# Editing a nanobody against a bacterial racemase family protein

The target is a bacterial protein of the aspartate/glutamate racemase family. All structures and binding outcomes here are computational predictions, and none comes from an assay.

Target sequence: MLISGLNKKARSITKVGLLGTKFTMEQDFYKKRLLVEHNIETIIPEPDDIDTIHKIIFKELVFGTIKEESKKAYLRIIDKLMIRGAQGVILGCTEIPLLINEENCMVPVFDTTYLHEEQAVKLALK

Starting nanobody: QVQLVESGGGLVQAGGSLKVSCAASGRTLSDYNMAWFRQAPGKEREFVSGIYVDGYPLYADSVKGRFTISRDNTKNTVSLQMDSLKPEDTAVYYCAAIDPKIFGIPIAEFYDYWGQGTQVTVSS

Modelled complex:
């Protein structure tokens, strides 16, 4: 489902970055499923960057606060993931799209909710 | 418009050091995110190192710890100090500049301005 969306939008994706809460980024369940069932490696930011992402979610995004400095911090973290071979990023938290989306981020972004709904629609229309 | 010129390439023995520099004409480099890319014969161009307008550096894993990127605002240059050089570092090194509003520093396709390159050759 998520894998189908990734493959259709960017053929031959084999590595993605994961952004979310600290709990989400450190959880092995989704990473193991993507790797074992679909041959997609998932990487997460370095520990200090994980803390930055998590703090911005809970201090800013859950209150609807959008700061340019926080957007820049996220985009730099995404650059670091791209250096490590990520071909796009999964937004594993519903608050992150308030800050980062396909309109302001030039690398592919995949919202788990968006990809699930869009994939179902695409399959129905075939 | 920015014109970029690399210099400092040459031949060096493995284990040696070399510094390549990138100078701009007509514009200040301090207003751009800057990067070095390299291309060896028969290979795709690859990211080597970048530096944001505020001086925060990025490095490809293959050069981290050996290469140091820096800015010199008084000379309007960006430099790459390359230490502990290996034959695998042999390539044409390109300087590139991108609008700081555009993120994706490791992605060559996002860059608007490119130098013509300088050859670095590391003999074994």
């Amino acid at each position: 489902m998520l894998i189908s969306g990734l493959n259709k939008k960017a053929r031959s994706i084999t590595k993605v970055g994961l952004l979310g809460t600290k709990f989400t980024m450190e959880q092995d369940f989704y990473k193991k499923r993507l790797l074992v069932e679909h041959n997609i490696e998932t990487i997460i930011p370095e520990p200090d960057d994980i803390d930055t992402i998590h703090k911005i979610i809970f201090k800013e995004l859950v209150f609807g606060t959008i700061k340019e400095e926080s957007k820049k911090a996220y985009l730099r973290i995404i650059d670091k993931l791209m250096i490590r071979g990520a071909q796009g990023v999964i937004l594993g938290c519903t608050e992150i799209p308030l800050l980062i989306n396909e309109e302001n981020c030039m690398v592919p972004v995949f919202d788990t909710t968006y990809l699930h709904e869009e994939q179902a629609v695409k399959l129905a229309l075939k | 418009q920015v014109q970029l010129v690399e210099s400092g390439g040459g031949l060096v023995q493995a284990g040696g050091s070399l510094k390549v520099s990138c100078a701009a004409s007509g514009r200040t480099l301090s207003d751009y995110n800057m990067a070095w890319f390299r291309q060896a014969p028969g290979k795709e161009r690859e990211f080597v190192s970048g530096i944001y307008v505020d001086g925060y550096p990025l490095y490809a894993d293959s050069v981290k710890g050996r290469f140091t990127i820096s800015r010199d605002n008084t000379k309007n240059t960006v430099s790459l100090q390359m230490d502990s050089l290996k034959p695998e570092d042999t390539a044409v090194y390109y300087c590139a500049a991108i609008d700081p509003k555009i993120f994706g520093i490791p992605i060559a396709e996002f860059y608007d301005y490119w130098g013509q390159g300088t050859q670095v050759t590391v003999s074994s």

Numbering runs sequentially along each chain, not by an antibody scheme.

The nanobody sits on a mostly helical patch. In CDR3, F103 lies against target K72, L75 and R76, while the backbones of G104 and I105 hydrogen-bond to target D79. P106 covers target D79 and I83, I107 meets target M82, and F110 reaches M106 in a target loop.

In CDR2, Y52 rests on target R76 and hydrogen-bonds to target D79, D54 forms a salt bridge with target R76, and Y56 hydrogen-bonds to target K80. L58 touches target K80 and I83, sharing the latter with framework residue F47. This design is the first parent.

## Round 1

Carrying Y59L and P106I, the modelled complex appears less stable than the parent's. Position 59 only grazes target I83 either way. Isoleucine at 106 keeps target I83 but trades D79 for M82. G104 also loses its backbone bond to target D79, and F103 leaves target K72. Proline's rigid ring may help hold CDR3 in shape, though the paired edits leave this uncertain.

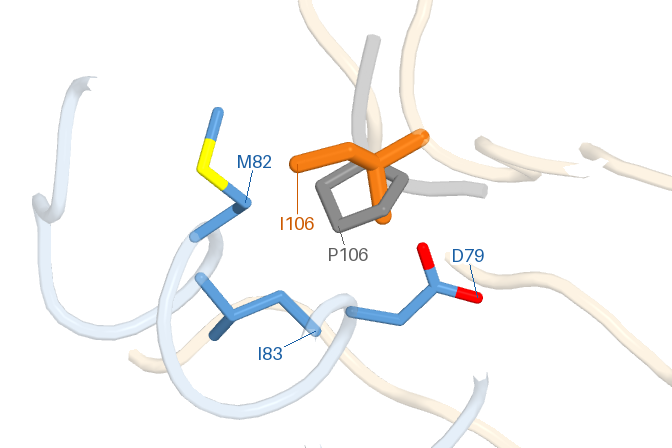
P106I beside target D79, M82 and I83, with the old side chain gray, the new one orange and target residues blue. The close-ups each come from a single predicted structure, whose polar contacts are dashed; the text follows the consensus of the predictions, so the two can differ.

## Round 2

Under G104D, P106E and I107T, the interface is predicted to become much weaker. No reliable pose emerges, so the new contacts are unknown. In the parent, G104 and P106 both touch target D79, which would plausibly repel two added carboxylates. Threonine also offers target M82 less hydrophobic surface.

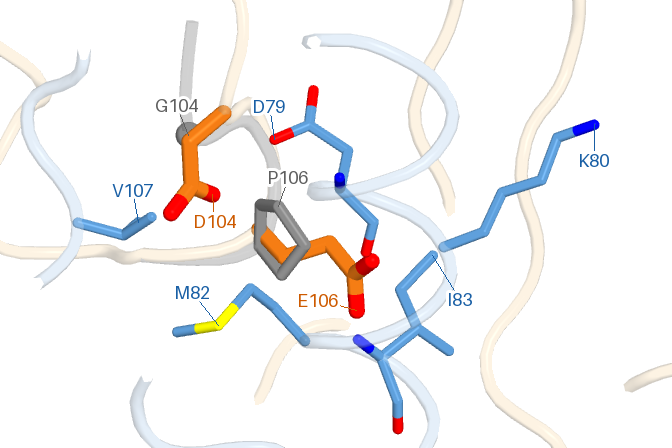
P106E and G104D laid onto the parent's pose, near target D79, K80, M82 and I83.

## Round 3

The Y56L, F103I and F110Y variant is expected to bind less strongly. L56 touches target R76 and gives up the bond to target K80. I103 keeps target L75 but exchanges K72 and R76 for target D79 and C105. Y110 adds hydrogen bonds to the backbone of target M106 and V107, which apparently do not make up for removing the rings at 56 and 103.

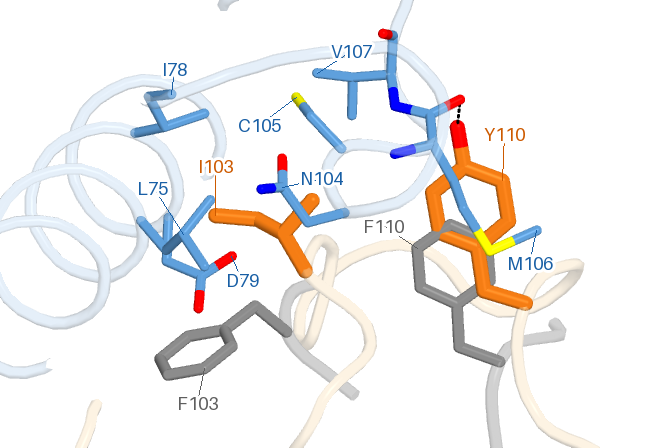
F103I and F110Y with target L75, D79, C105, M106 and V107.

## Round 4

With L58Y, Y59R and P106W, the computed complex appears far less stable, and the nanobody cannot be placed with confidence. In the parent, L58 and P106 both lie against target I83, which Y59 just brushes. Larger rings at 58 and 106 may crowd the helix. The starting design remains the parent.

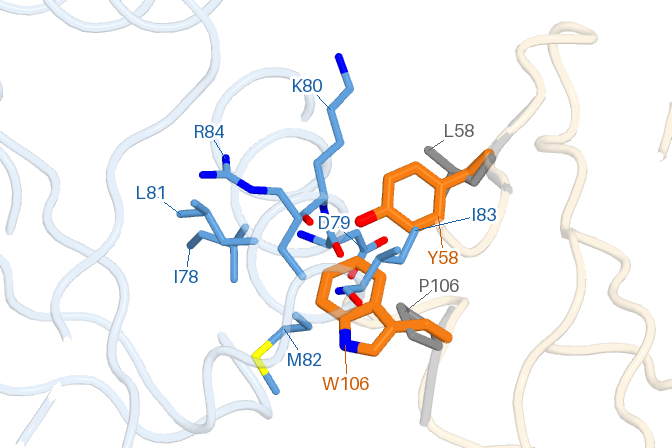
P106W and L58Y overlaid on the parent's pose, around target D79, K80, M82 and I83.

## Round 5

Under D54E and F103Y, the predicted interface becomes stronger. Where aspartate pairs only with target R76, the longer glutamate bridges both K72 and R76. Y103 preserves the ring's contacts with target K72, L75 and R76, while Y56 shifts from target K80 to R76. Wider charge pairing is a plausible cause, but neither edit is tested alone. Both pass into the new parent.

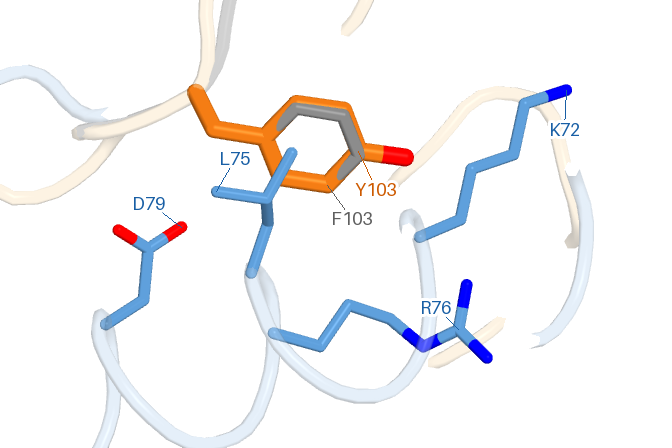
F103Y among target K72, L75, R76 and D79.

## Round 6

The L29S and G104S variant is predicted to bind more strongly. Position 29, in CDR1, has no lasting target contact before or after. S104 hydrogen-bonds to target D79, as glycine's backbone does, and its small hydroxyl suits a carboxylate neighbour. Y103 gains a hydrogen bond to target R76 as E54 loses its salt bridge there. An indirect effect of S29 cannot be excluded. Both edits are carried forward.

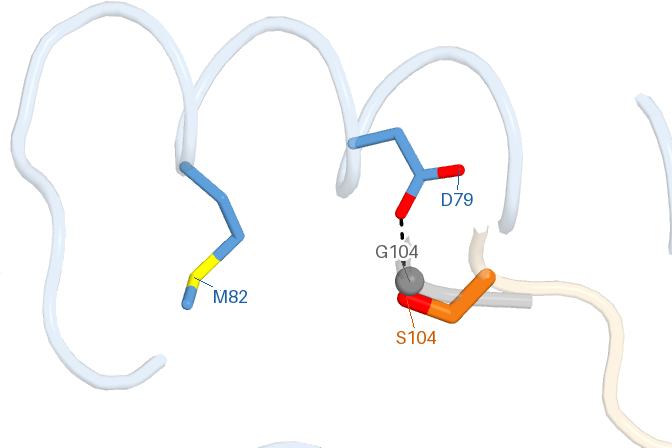
G104S next to target D79 and M82.

## Round 7

Carrying S104G and F110V, the modelled complex appears about as stable as the parent's. Glycine bonds to target D79 through its backbone, and valine still touches target M106. Target R76 swaps its bond with Y103 for a salt bridge with E54, while L58 gains target D79 and P106 gains target M82. These shifts may offset one another. The parent is kept.

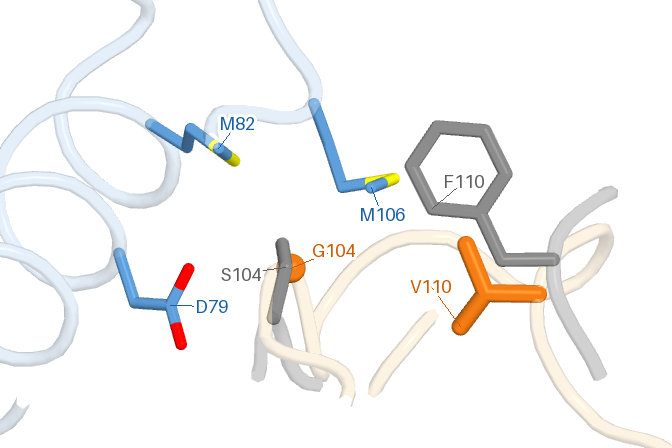
S104G and F110V with target D79, M82 and M106.

## Round 8

Under E54A and Y103V, the interface is expected to weaken greatly, and no dependable pose is found. Alanine cannot form the parent's salt bridge to target K72. Valine lacks both the ring that spans target K72, L75 and R76 and tyrosine's hydroxyl. The edits probably remove much of the hold on this basic patch.

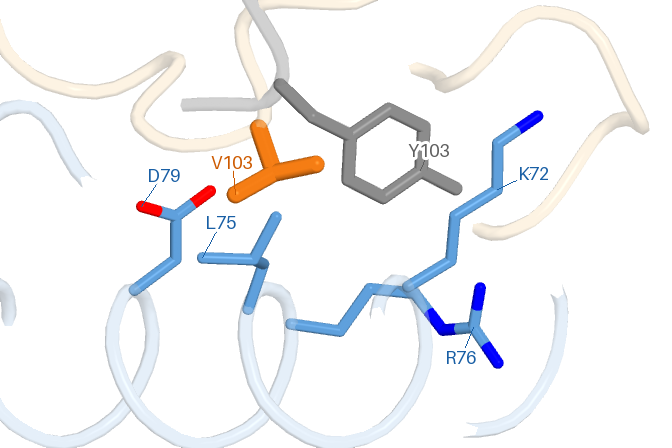
Y103V placed on the parent's pose, by target K72, L75, R76 and D79.

## Round 9

The S29L, E54D and Y103F variant is predicted to bind far less strongly. L29 stays out of contact, D54 pairs with target R76 instead of K72, and F103 loses target R76 altogether. Y56 regains its bond to target K80, but S104 loses its bond to target D79. This is the starting design plus G104S, suggesting that any benefit from S104 depends on the accompanying edits.

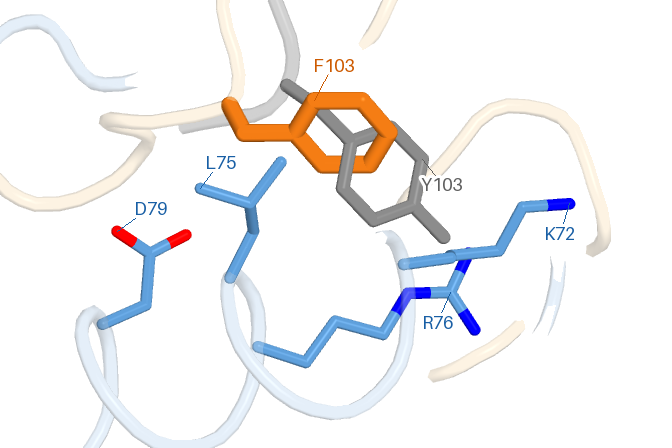
Y103F against target K72, L75, R76 and D79.

## Round 10

With Y56F and Y103Q, the complex is computed to be less stable. F56 still rests on target R76, so that contact needs no hydroxyl. Q103 retains only target L75, losing K72 and R76, and S104 trades its bond to target D79 for contact with target M106. Flexible glutamine seems a poor substitute for a broad ring.

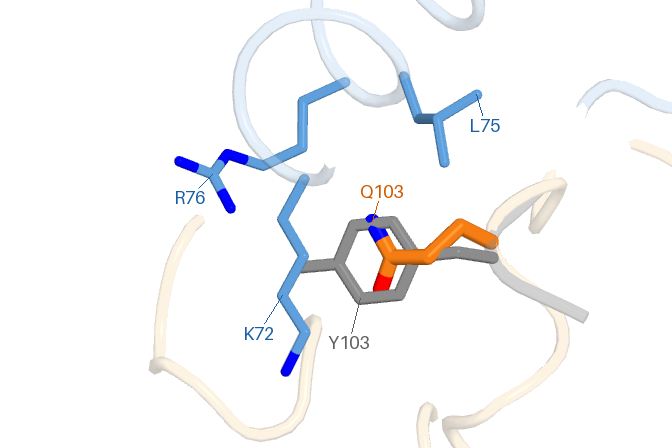
Y103Q with target K72, L75 and R76.

## Round 11

Under Y56H, Y59W and Y103R, the predicted interface becomes much weaker. The pose is too uncertain to assign contacts. Arginine at 103 would put a positive charge where tyrosine lies against target K72 and R76, so repulsion is a reasonable guess. The other edits, near target R76 and I83, cannot be judged separately here.

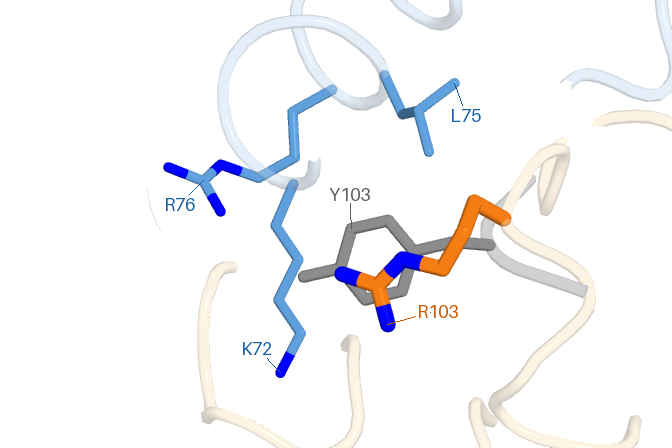
Y103R near target K72, L75 and R76.

## Round 12

The Y59F and Y103W variant is expected to bind less strongly. Position 59 still only skims target I83. Tryptophan covers target K72, L75 and R76 as tyrosine does, but makes no hydrogen bond to R76. This suggests that tyrosine's hydroxyl, or its size, matters beyond aromatic packing.

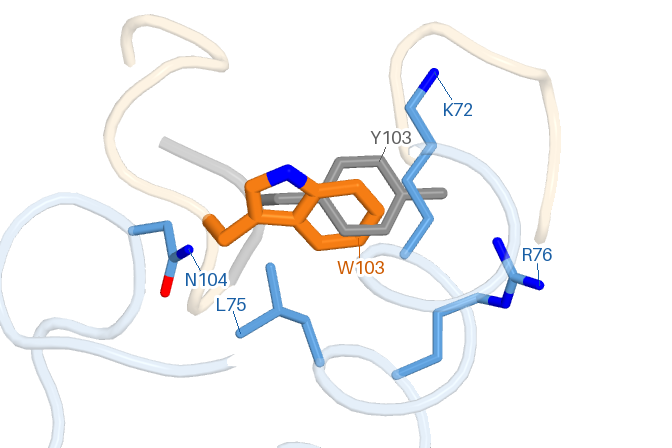
Y103W beside target K72, L75, R76 and N104.

## Round 13

Carrying E54A, Y56L and S104M, the modelled complex appears far less stable and has no trustworthy pose. The edits remove the charge paired with target K72, the ring on target R76 and the hydroxyl beside target D79. Both variants containing E54A fare badly, although neither isolates it. The round 6 design remains the parent.

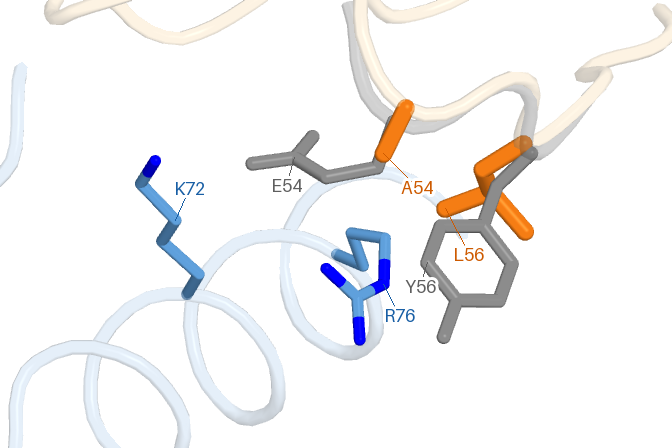
Y56L and E54A superimposed on the parent's pose, with target K72 and R76.

## Round 14

Under Y59W, I105L and I107L, the interface is predicted to become stronger. W59 remains marginal at target I83, and L105 keeps the backbone bond to target D79. The clearest change is at 107, where the parent's isoleucine only grazes target M82 and V107 but leucine settles against target M82 and M106.

L58, S104 and P106 also gain contact with target D79, M106 and M82, respectively. Leucine branches farther from the backbone and may fit the methionines better, though its share of the gain is unknown. All three edits enter the parent.

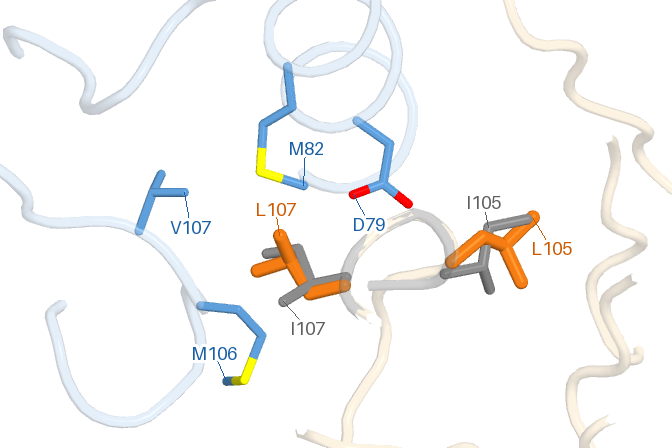
I107L and I105L with target D79, M82, M106 and V107.

## Round 15

The Y103N, S104K and F110K variant is predicted to bind much less strongly. N103 touches target L75 and bonds to the backbone of target K72, but loses R76. K104 forms a salt bridge with target D79 and reaches target M82 and C105, while P106 loses target M82. K110 stays on target M106. The new contacts probably cannot repay the loss of the ring at 103 and the cost of placing charges against methionines.

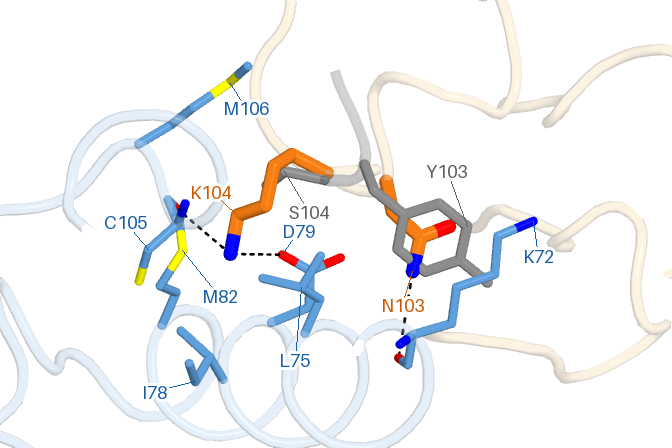
S104K and Y103N among target K72, L75, D79, M82, C105 and M106.

## Round 16

With Y52R, I102M and F110I, the computed complex appears far less stable, and its pose is unresolved. In the parent, Y52 lies on target R76 and bonds to target D79, while I102 and F110 touch target M106. Arginine may be repelled by target R76, and the other edits may disturb the hydrophobic fit. The parent is unchanged.

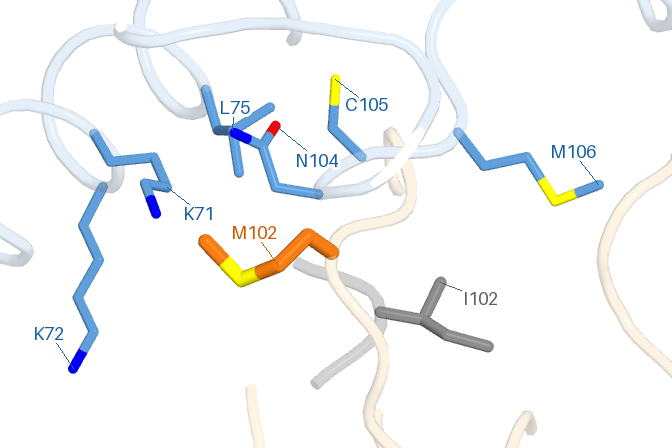
I102M near target K72, L75 and M106.

## The final design

The best design is the round 14 variant, carrying L29S, D54E, Y59W, F103Y, G104S, I105L and I107L. It is predicted to bind far better than the start, with a confidently modelled interface.

Final sequence: QVQLVESGGGLVQAGGSLKVSCAASGRTSSDYNMAWFRQAPGKEREFVSGIYVEGYPLWADSVKGRFTISRDNTKNTVSLQMDSLKPEDTAVYYCAAIDPKIYSLPLAEFYDYWGQGTQVTVSS

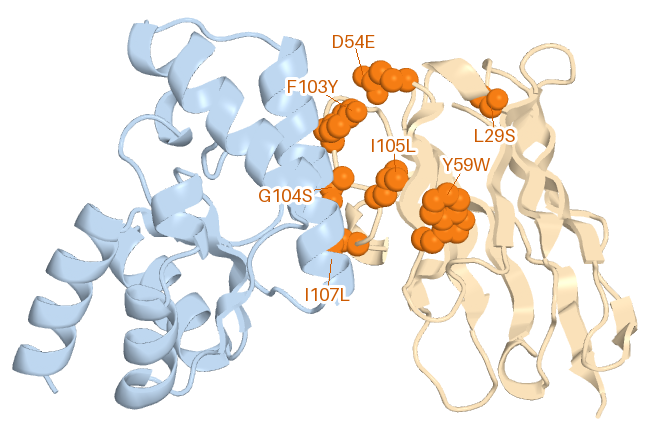
The whole final complex, with the target pale blue, the nanobody pale orange and side chains that differ from the start as orange spheres.

## What this target wants from a binder

Every round combines edits, so preferences at single positions are inferences. At target K72, L75 and R76, the predictions favor tyrosine at binder position 103 together with glutamate at 54, supported by Y52 and Y56. Every variant that replaces Y103 fares worse.

Around target D79, they favor hydrogen bonds from Y52, a small residue at 104 and the backbone of 105. Serine fits at 104, and glycine does about as well when paired with valine at 110.

Over target M82, I83 and M106, they favor hydrophobic residues: F47, L58, I102, P106, L107 and F110. Binder positions 29 and 59 make little or no direct contact.

The predictions argue against acids beside target D79, positive charges facing target K72 and R76 or the methionines, bulky rings at binder positions 58 and 106, and loss of the acid at 54.